# Mutating a minibinder against an N-acetyltransferase domain-containing protein

The surface covered by the binder on this N-acetyltransferase domain-containing protein had two parts. An extended N-terminal segment offered backbone edges for strand pairing, and a neighboring helix presented small alanines among charged side chains.

Target sequence: MPWEPEADMSDMRIAKLGPGDLSAFKAIRLESLRLAPTAFANTEADWSGLTDDEWISRMTHPVFAAFLGQDPVGIMGLLPQRGERRSHRATLIMVYLRQDLRGTGAADALLRAVMDFATATGRRQIELAVNYHNTAAIRFYLRHGFVQTGRIPAALIDAGQEVDELLMVKRLS

Starting binder, 71 residues: MYVLFVFKKDGYFRFVLGKYDKDMNLRIIGSKKAKIDDKNNEEKLEKAIKELLEKHGVKESDAKIVRLKKD

All structures were modelled, and every effect on binding is an estimate that no experiment has tested.

At the start, the binder's third strand formed backbone hydrogen bonds with target Glu4, Met12 and Ile14, while side chains from its sheet lay against the helix. Each variant was made from, and compared with, the parent sequence, meaning the best binder so far.

## p.Leu45Ile

Predicted binding was weaker with p.Leu45Ile. Neither side chain at this position in the binder's helix steadily touched the target. Elsewhere, binder Phe15 and Lys32 lost contact with target Trp3, and binder Phe5 with target Asp108. Beta-branched isoleucine may have disturbed the binder's own packing.

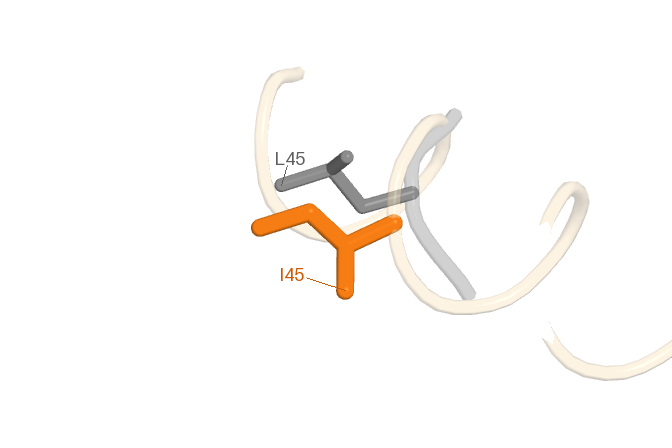
The p.Leu45Ile site, with the old side chain gray and the new one orange; target residues, blue in other close-ups, are too distant to appear. Here and below, any dashes link polar atoms that lie close in one sampled model; the discussion ignores those that don't recur across predictions.

## p.Arg27Ile + p.Ile28Ala

The modelled interface deteriorated sharply with p.Arg27Ile + p.Ile28Ala. In the parent's third strand, Arg27 only grazed the target, whereas Ile28 lay against target Met9 and Met12. The variant could not be placed reliably. Alanine may have been too small to cover the methionines, although the two mutations were not separated.

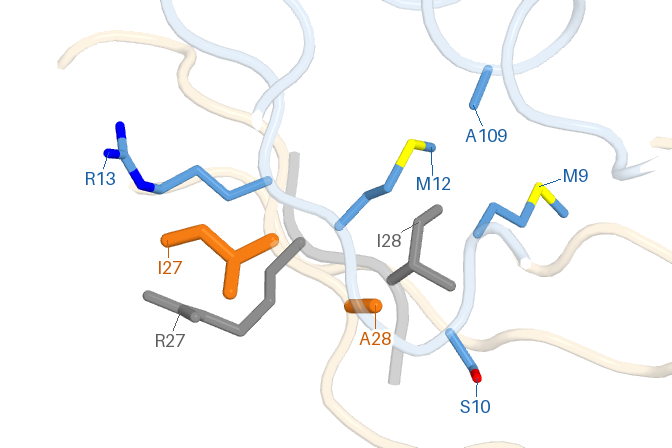
The p.Arg27Ile + p.Ile28Ala sites with target Met9, Met12 and Arg13.

## p.Phe15Ile + p.Asn25Ile

Together, p.Phe15Ile + p.Asn25Ile were expected to reduce affinity. In the binder's second strand, Ile15 lacked phenylalanine's contact with target Trp3. In the third, Ile25 still touched target Ala15 but could not reproduce asparagine's hydrogen bond to the backbone of target Lys16. Either loss could have mattered.

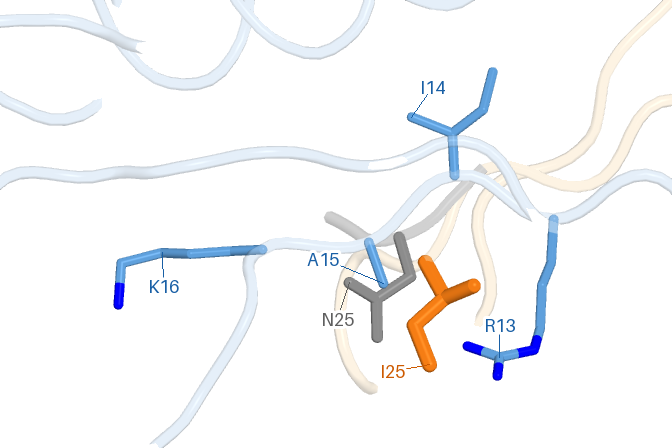
The p.Asn25Ile site beside target Ile14, Ala15 and Lys16.

## p.Met24Ile + p.Leu26Val

The p.Met24Ile + p.Leu26Val variant was expected to be a much weaker binder. From the parent's third strand, Met24 reached target Asp116, Phe117 and Ala120, while Leu26 touched target Ala109 and Ile14, pairing with the latter's backbone. No dependable binding arrangement emerged. Both replacements were hydrophobic, suggesting a problem of reach or branching at one or both positions.

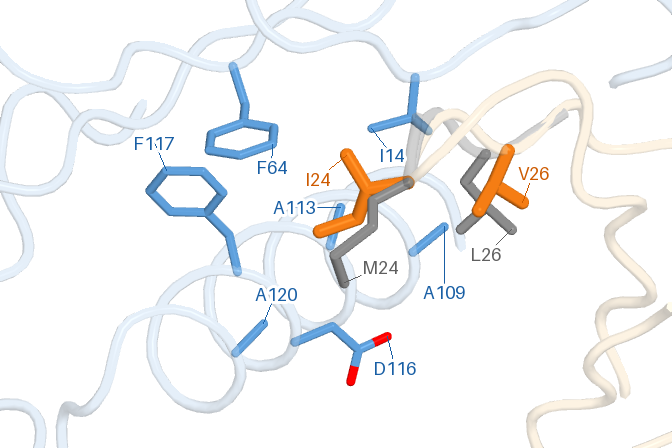
The p.Met24Ile + p.Leu26Val sites with target Ile14, Ala109, Asp116, Phe117 and Ala120.

## p.Ile28Val + p.Lys69Tyr

The pair p.Ile28Val + p.Lys69Tyr was computed to be unfavorable. Binder Val28 retained the contacts with target Met9 and Met12. In the binder's terminal loop, Lys69 had only brushed target Arg143, and tyrosine found no steady partner. Some packing on target Met1 and Trp3 disappeared elsewhere, but the local contacts did not explain the result.

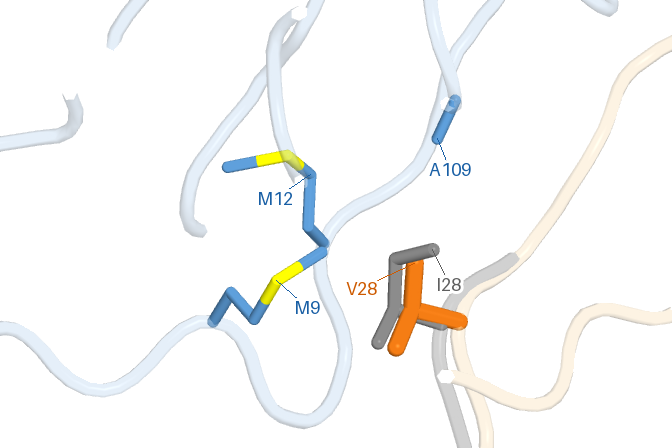
The p.Ile28Val site with target Met9, Met12 and Ala109.

## p.Tyr20Glu

On its own, p.Tyr20Glu was expected to reduce affinity greatly. Tyr20, in the binder's second strand, had covered target Ala113 and Asp116 and hydrogen-bonded to the aspartate. The variant's placement was uncertain. Removing the ring and bringing a negative charge toward an acidic residue probably both hurt.

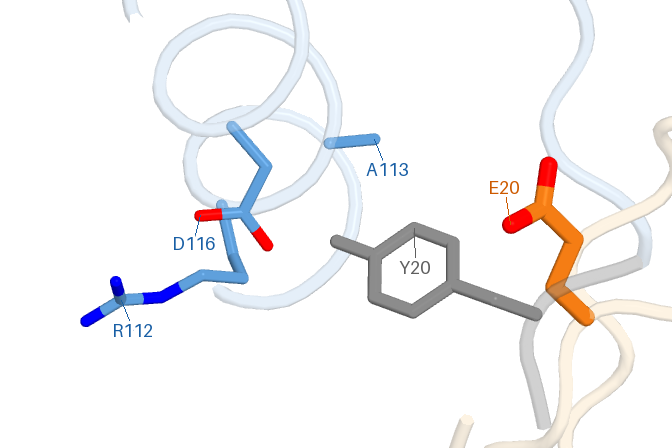
The p.Tyr20Glu variant laid onto the parent's pose, with target Arg112, Ala113 and Asp116.

## p.Leu26Tyr

Predicted binding was far weaker with p.Leu26Tyr. Binder Leu26 had fitted against target Ile14 and Ala109, but tyrosine yielded no trustworthy complex. Its larger, hydroxyl-bearing ring may not have suited this nonpolar site beside the paired strands.

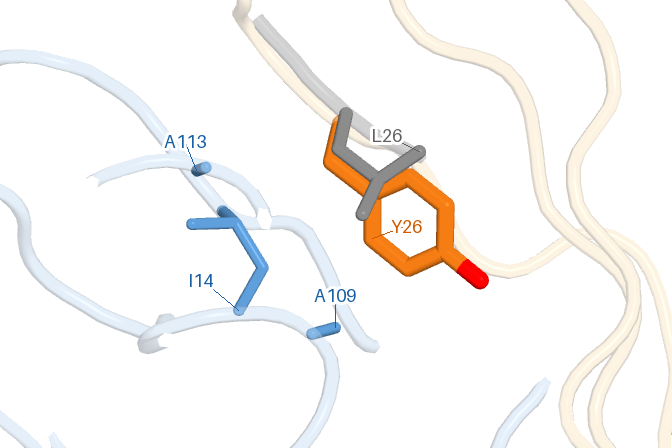
The p.Leu26Tyr site among target Ile14, Ala109 and Ala113.

## p.Leu68Glu

With p.Leu68Glu, the modelled interface deteriorated. Leu68, in the binder's terminal loop, had rested on target Asp108 and His144. Glutamate instead formed a salt bridge with target Arg143 while sitting near the like charge of Asp108. The new ion pair apparently did not repay the lost nonpolar packing.

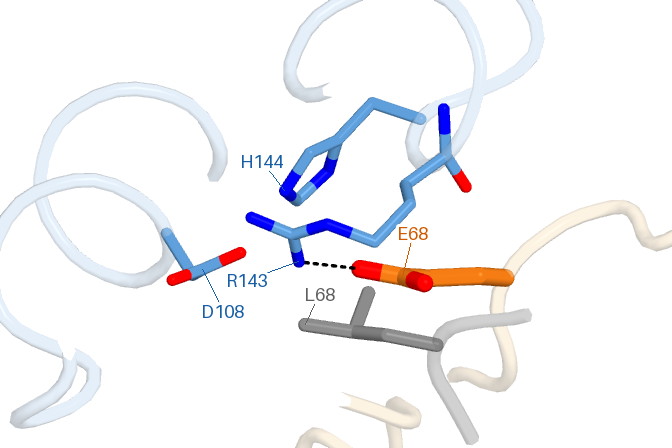
The p.Leu68Glu site with target Asp108, Arg143 and His144.

## p.Val16Ser + p.Tyr20Lys

Combining p.Val16Ser + p.Tyr20Lys was computed to be highly unfavorable. In the binder's second strand, Val16 had only skimmed target Thr104 and Gly105, whereas Tyr20 had engaged target Ala113 and Asp116. No reliable pose was found. Since neither charge had served at position 20, loss of tyrosine was a plausible cause, though serine may have contributed.

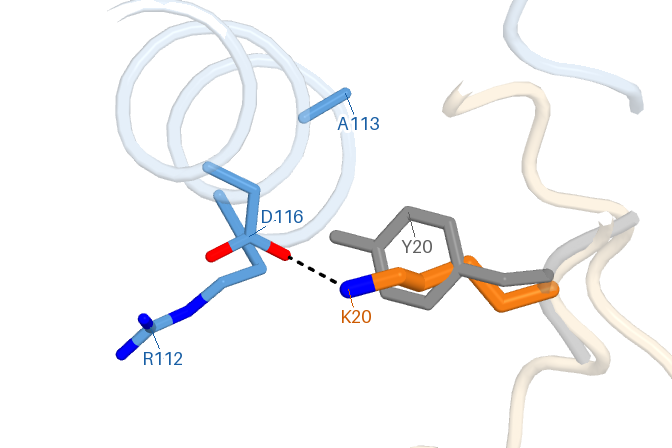
The p.Tyr20Lys site with target Arg112, Ala113 and Asp116.

## p.Ile28Leu + p.Glu51Arg

A weaker binder was expected from p.Ile28Leu + p.Glu51Arg. Binder Leu28 kept isoleucine's contacts and also reached target Ala109. In the binder's helix, Arg51 lost glutamate's packing on target Met1 and its hydrogen bond to that residue's backbone. These changes did not reveal which mutation was responsible.

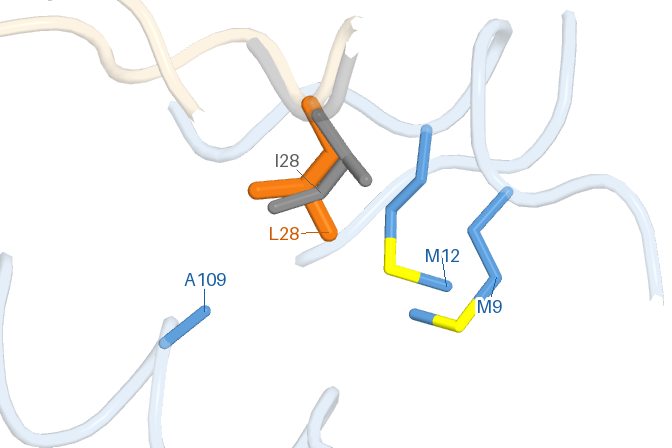
The p.Ile28Leu site with target Met9, Met12 and Ala109.

## p.Ser31Val + p.Lys69Met

The modelled interface improved with p.Ser31Val + p.Lys69Met, and this variant became the parent sequence. In the binder's third strand, Ser31 had hardly reached the target, whereas valine packed against target Glu6 and Met9. Binder Met69 had no steady partner, and binder Glu51 lost its hold on target Met1. Valine's nonpolar surface and preference for strands offered a likely explanation, but neither mutation was tested alone.

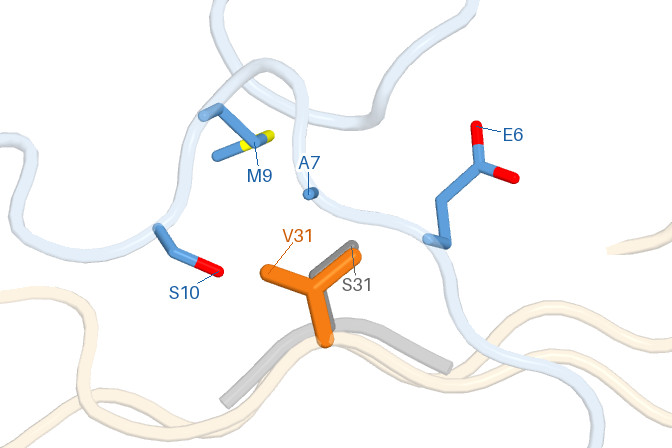
The p.Ser31Val site with target Glu6, Ala7 and Met9.

## p.Ala34Leu

Predicted binding was essentially unchanged by p.Ala34Leu, so it was not retained. At this third-strand position, leucine kept alanine's contacts with target Met1 and Trp3 and added target Pro2. Extra packing on a possibly mobile chain end seemed to be worth little.

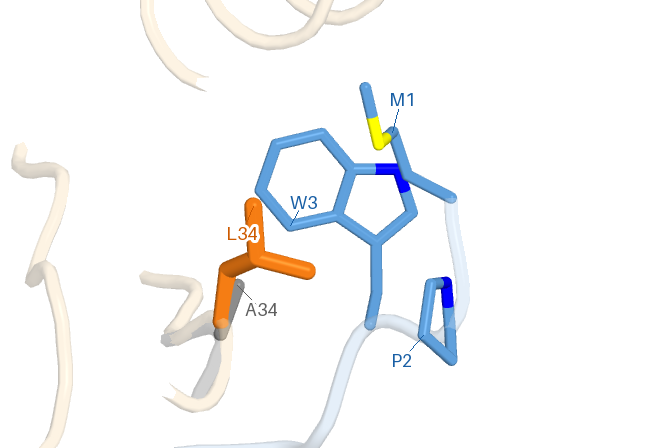
The p.Ala34Leu site with target Met1, Pro2 and Trp3.

## p.Tyr12Arg + p.Leu68Glu

The combination p.Tyr12Arg + p.Leu68Glu was expected to reduce affinity. In the binder's second strand, Arg12 replaced a hydrogen bond to target Glu4 with a salt bridge. Binder Glu68 formed salt bridges with target Arg112 and Lys170 but gave up packing on target Asp108 and Arg143. Binder Phe7 and Lys9 also lost contacts along the target loop from Gly103 to Gly105. Charge pairing carries a desolvation cost and may not have offset these losses.

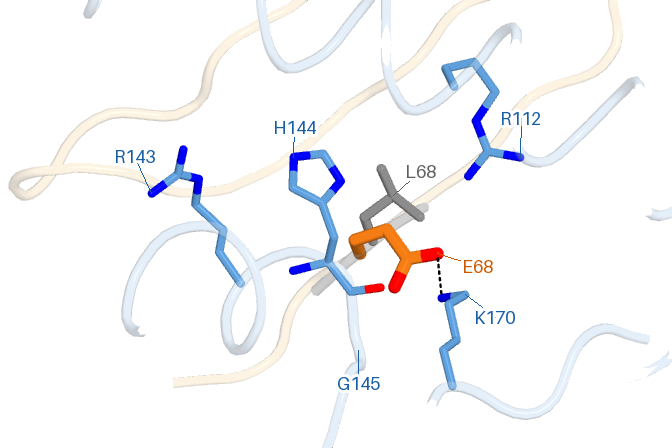
The p.Leu68Glu site, with the old binder laid onto the new pose, near target Arg112, Arg143, His144 and Lys170.

## p.Lys32Gln + p.Glu51Gln

The effect of p.Lys32Gln + p.Glu51Gln was computed to be about neutral, leaving the parent sequence in place. In the binder's third strand, Gln32 leaned on target Trp3 as lysine had, suggesting that this contact needed no charge. Binder position 51 remained marginal, and packing on target Met1 was lost elsewhere without evident cost.

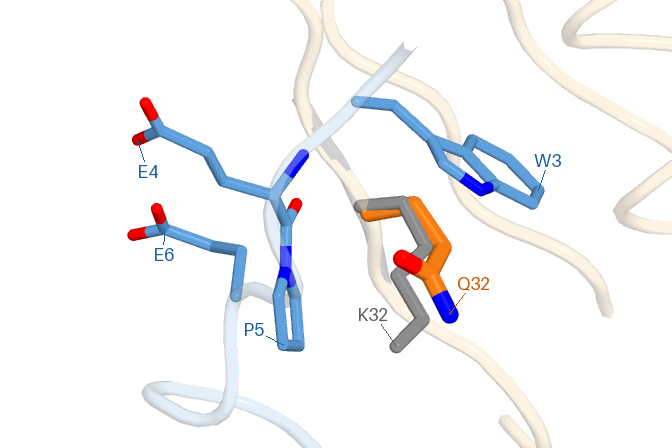
The p.Lys32Gln site with target Trp3, Glu4 and Glu6.

## p.Glu51Trp

Affinity was expected to stay about level with p.Glu51Trp, which was not carried forward. Binder Glu51 had only brushed target Met1 and Trp3, and tryptophan made no lasting contact despite its size.

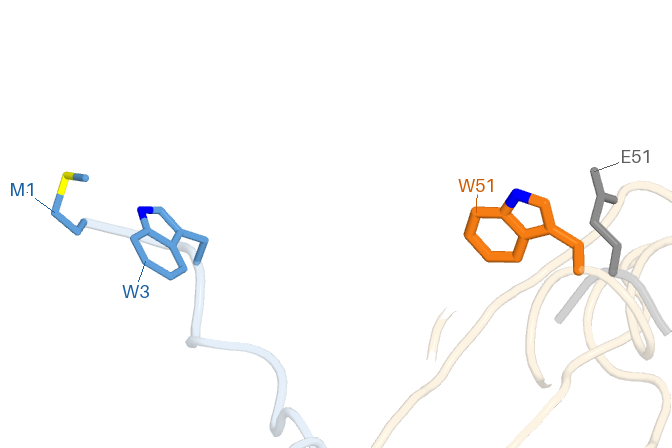
The p.Glu51Trp site with target Met1 and Trp3.

## p.Arg27Gln

The p.Arg27Gln variant was expected to bind about as well as the parent sequence, which was kept. Glutamine replaced arginine's glancing contacts with a hydrogen bond to the backbone of target Met12. Meanwhile, binder Ile28 lost a backbone hydrogen bond to target Asp11, perhaps cancelling the gain.

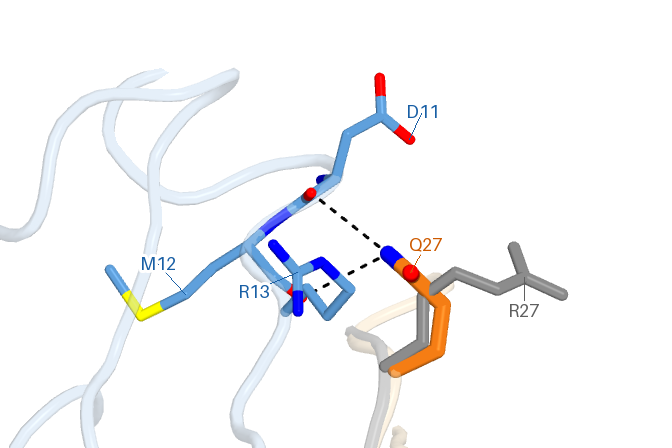
The p.Arg27Gln site with target Asp11, Met12 and Arg13.

## p.Phe5Ile

Predicted binding was stronger with p.Phe5Ile, and the mutation was kept. In the binder's first strand, isoleucine touched target Asp108, Ala109 and Arg112, just as phenylalanine had. Binder Val3 and Val66 gained packing on target Arg112, although some contacts with target Glu4 and Asp11 were lost. The smaller side chain may have let the sheet settle closer to the target helix.

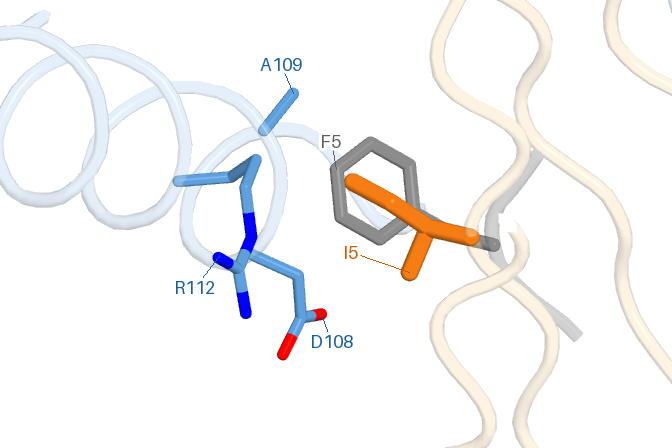
The p.Phe5Ile site with target Asp108, Ala109 and Arg112.

## p.Phe5Ile + p.Ser31Val + p.Lys69Met

The best design carried p.Phe5Ile + p.Ser31Val + p.Lys69Met. Its interface was modelled with confidence, and it was expected to be a much stronger binder than the starting design.

Final sequence: MYVLIVFKKDGYFRFVLGKYDKDMNLRIIGVKKAKIDDKNNEEKLEKAIKELLEKHGVKESDAKIVRLMKD

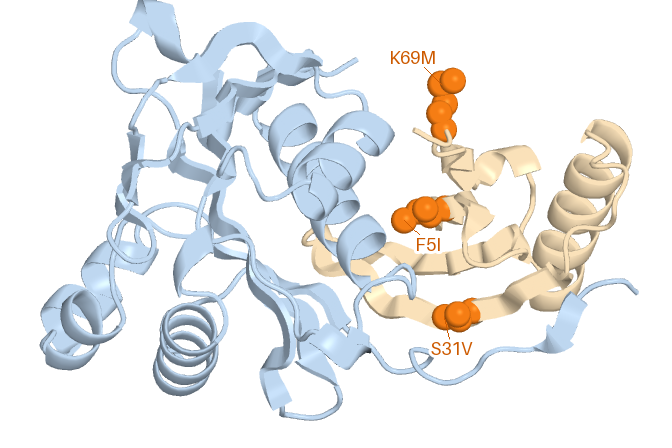
The final complex, with the target pale blue, the binder pale orange and side chains that differ from the start shown as orange spheres.

The predictions favored a binder strand paired with target Glu4, Met12 and Ile14 and carrying closely fitted nonpolar side chains. These were binder Leu26 against target Ile14 and Ala109, binder Ile28 over target Met9 and Met12, binder Val31 on target Met9, and binder Met24 near target Phe117. Of these, only position 26 was varied alone. Facing the target's helices, the preferred residues were isoleucine at binder position 5, tyrosine at 20 for its ring and hydrogen bond to target Asp116, and leucine at 68.

The predictions disfavored charge at binder position 20, a bulky ring at 26, isoleucine at 45, and glutamate at 68 even when it formed salt bridges. Added bulk near the target's first residues brought no computed benefit, so the models favored a close fit along the paired strand and adjoining helix over extra contacts at the edge.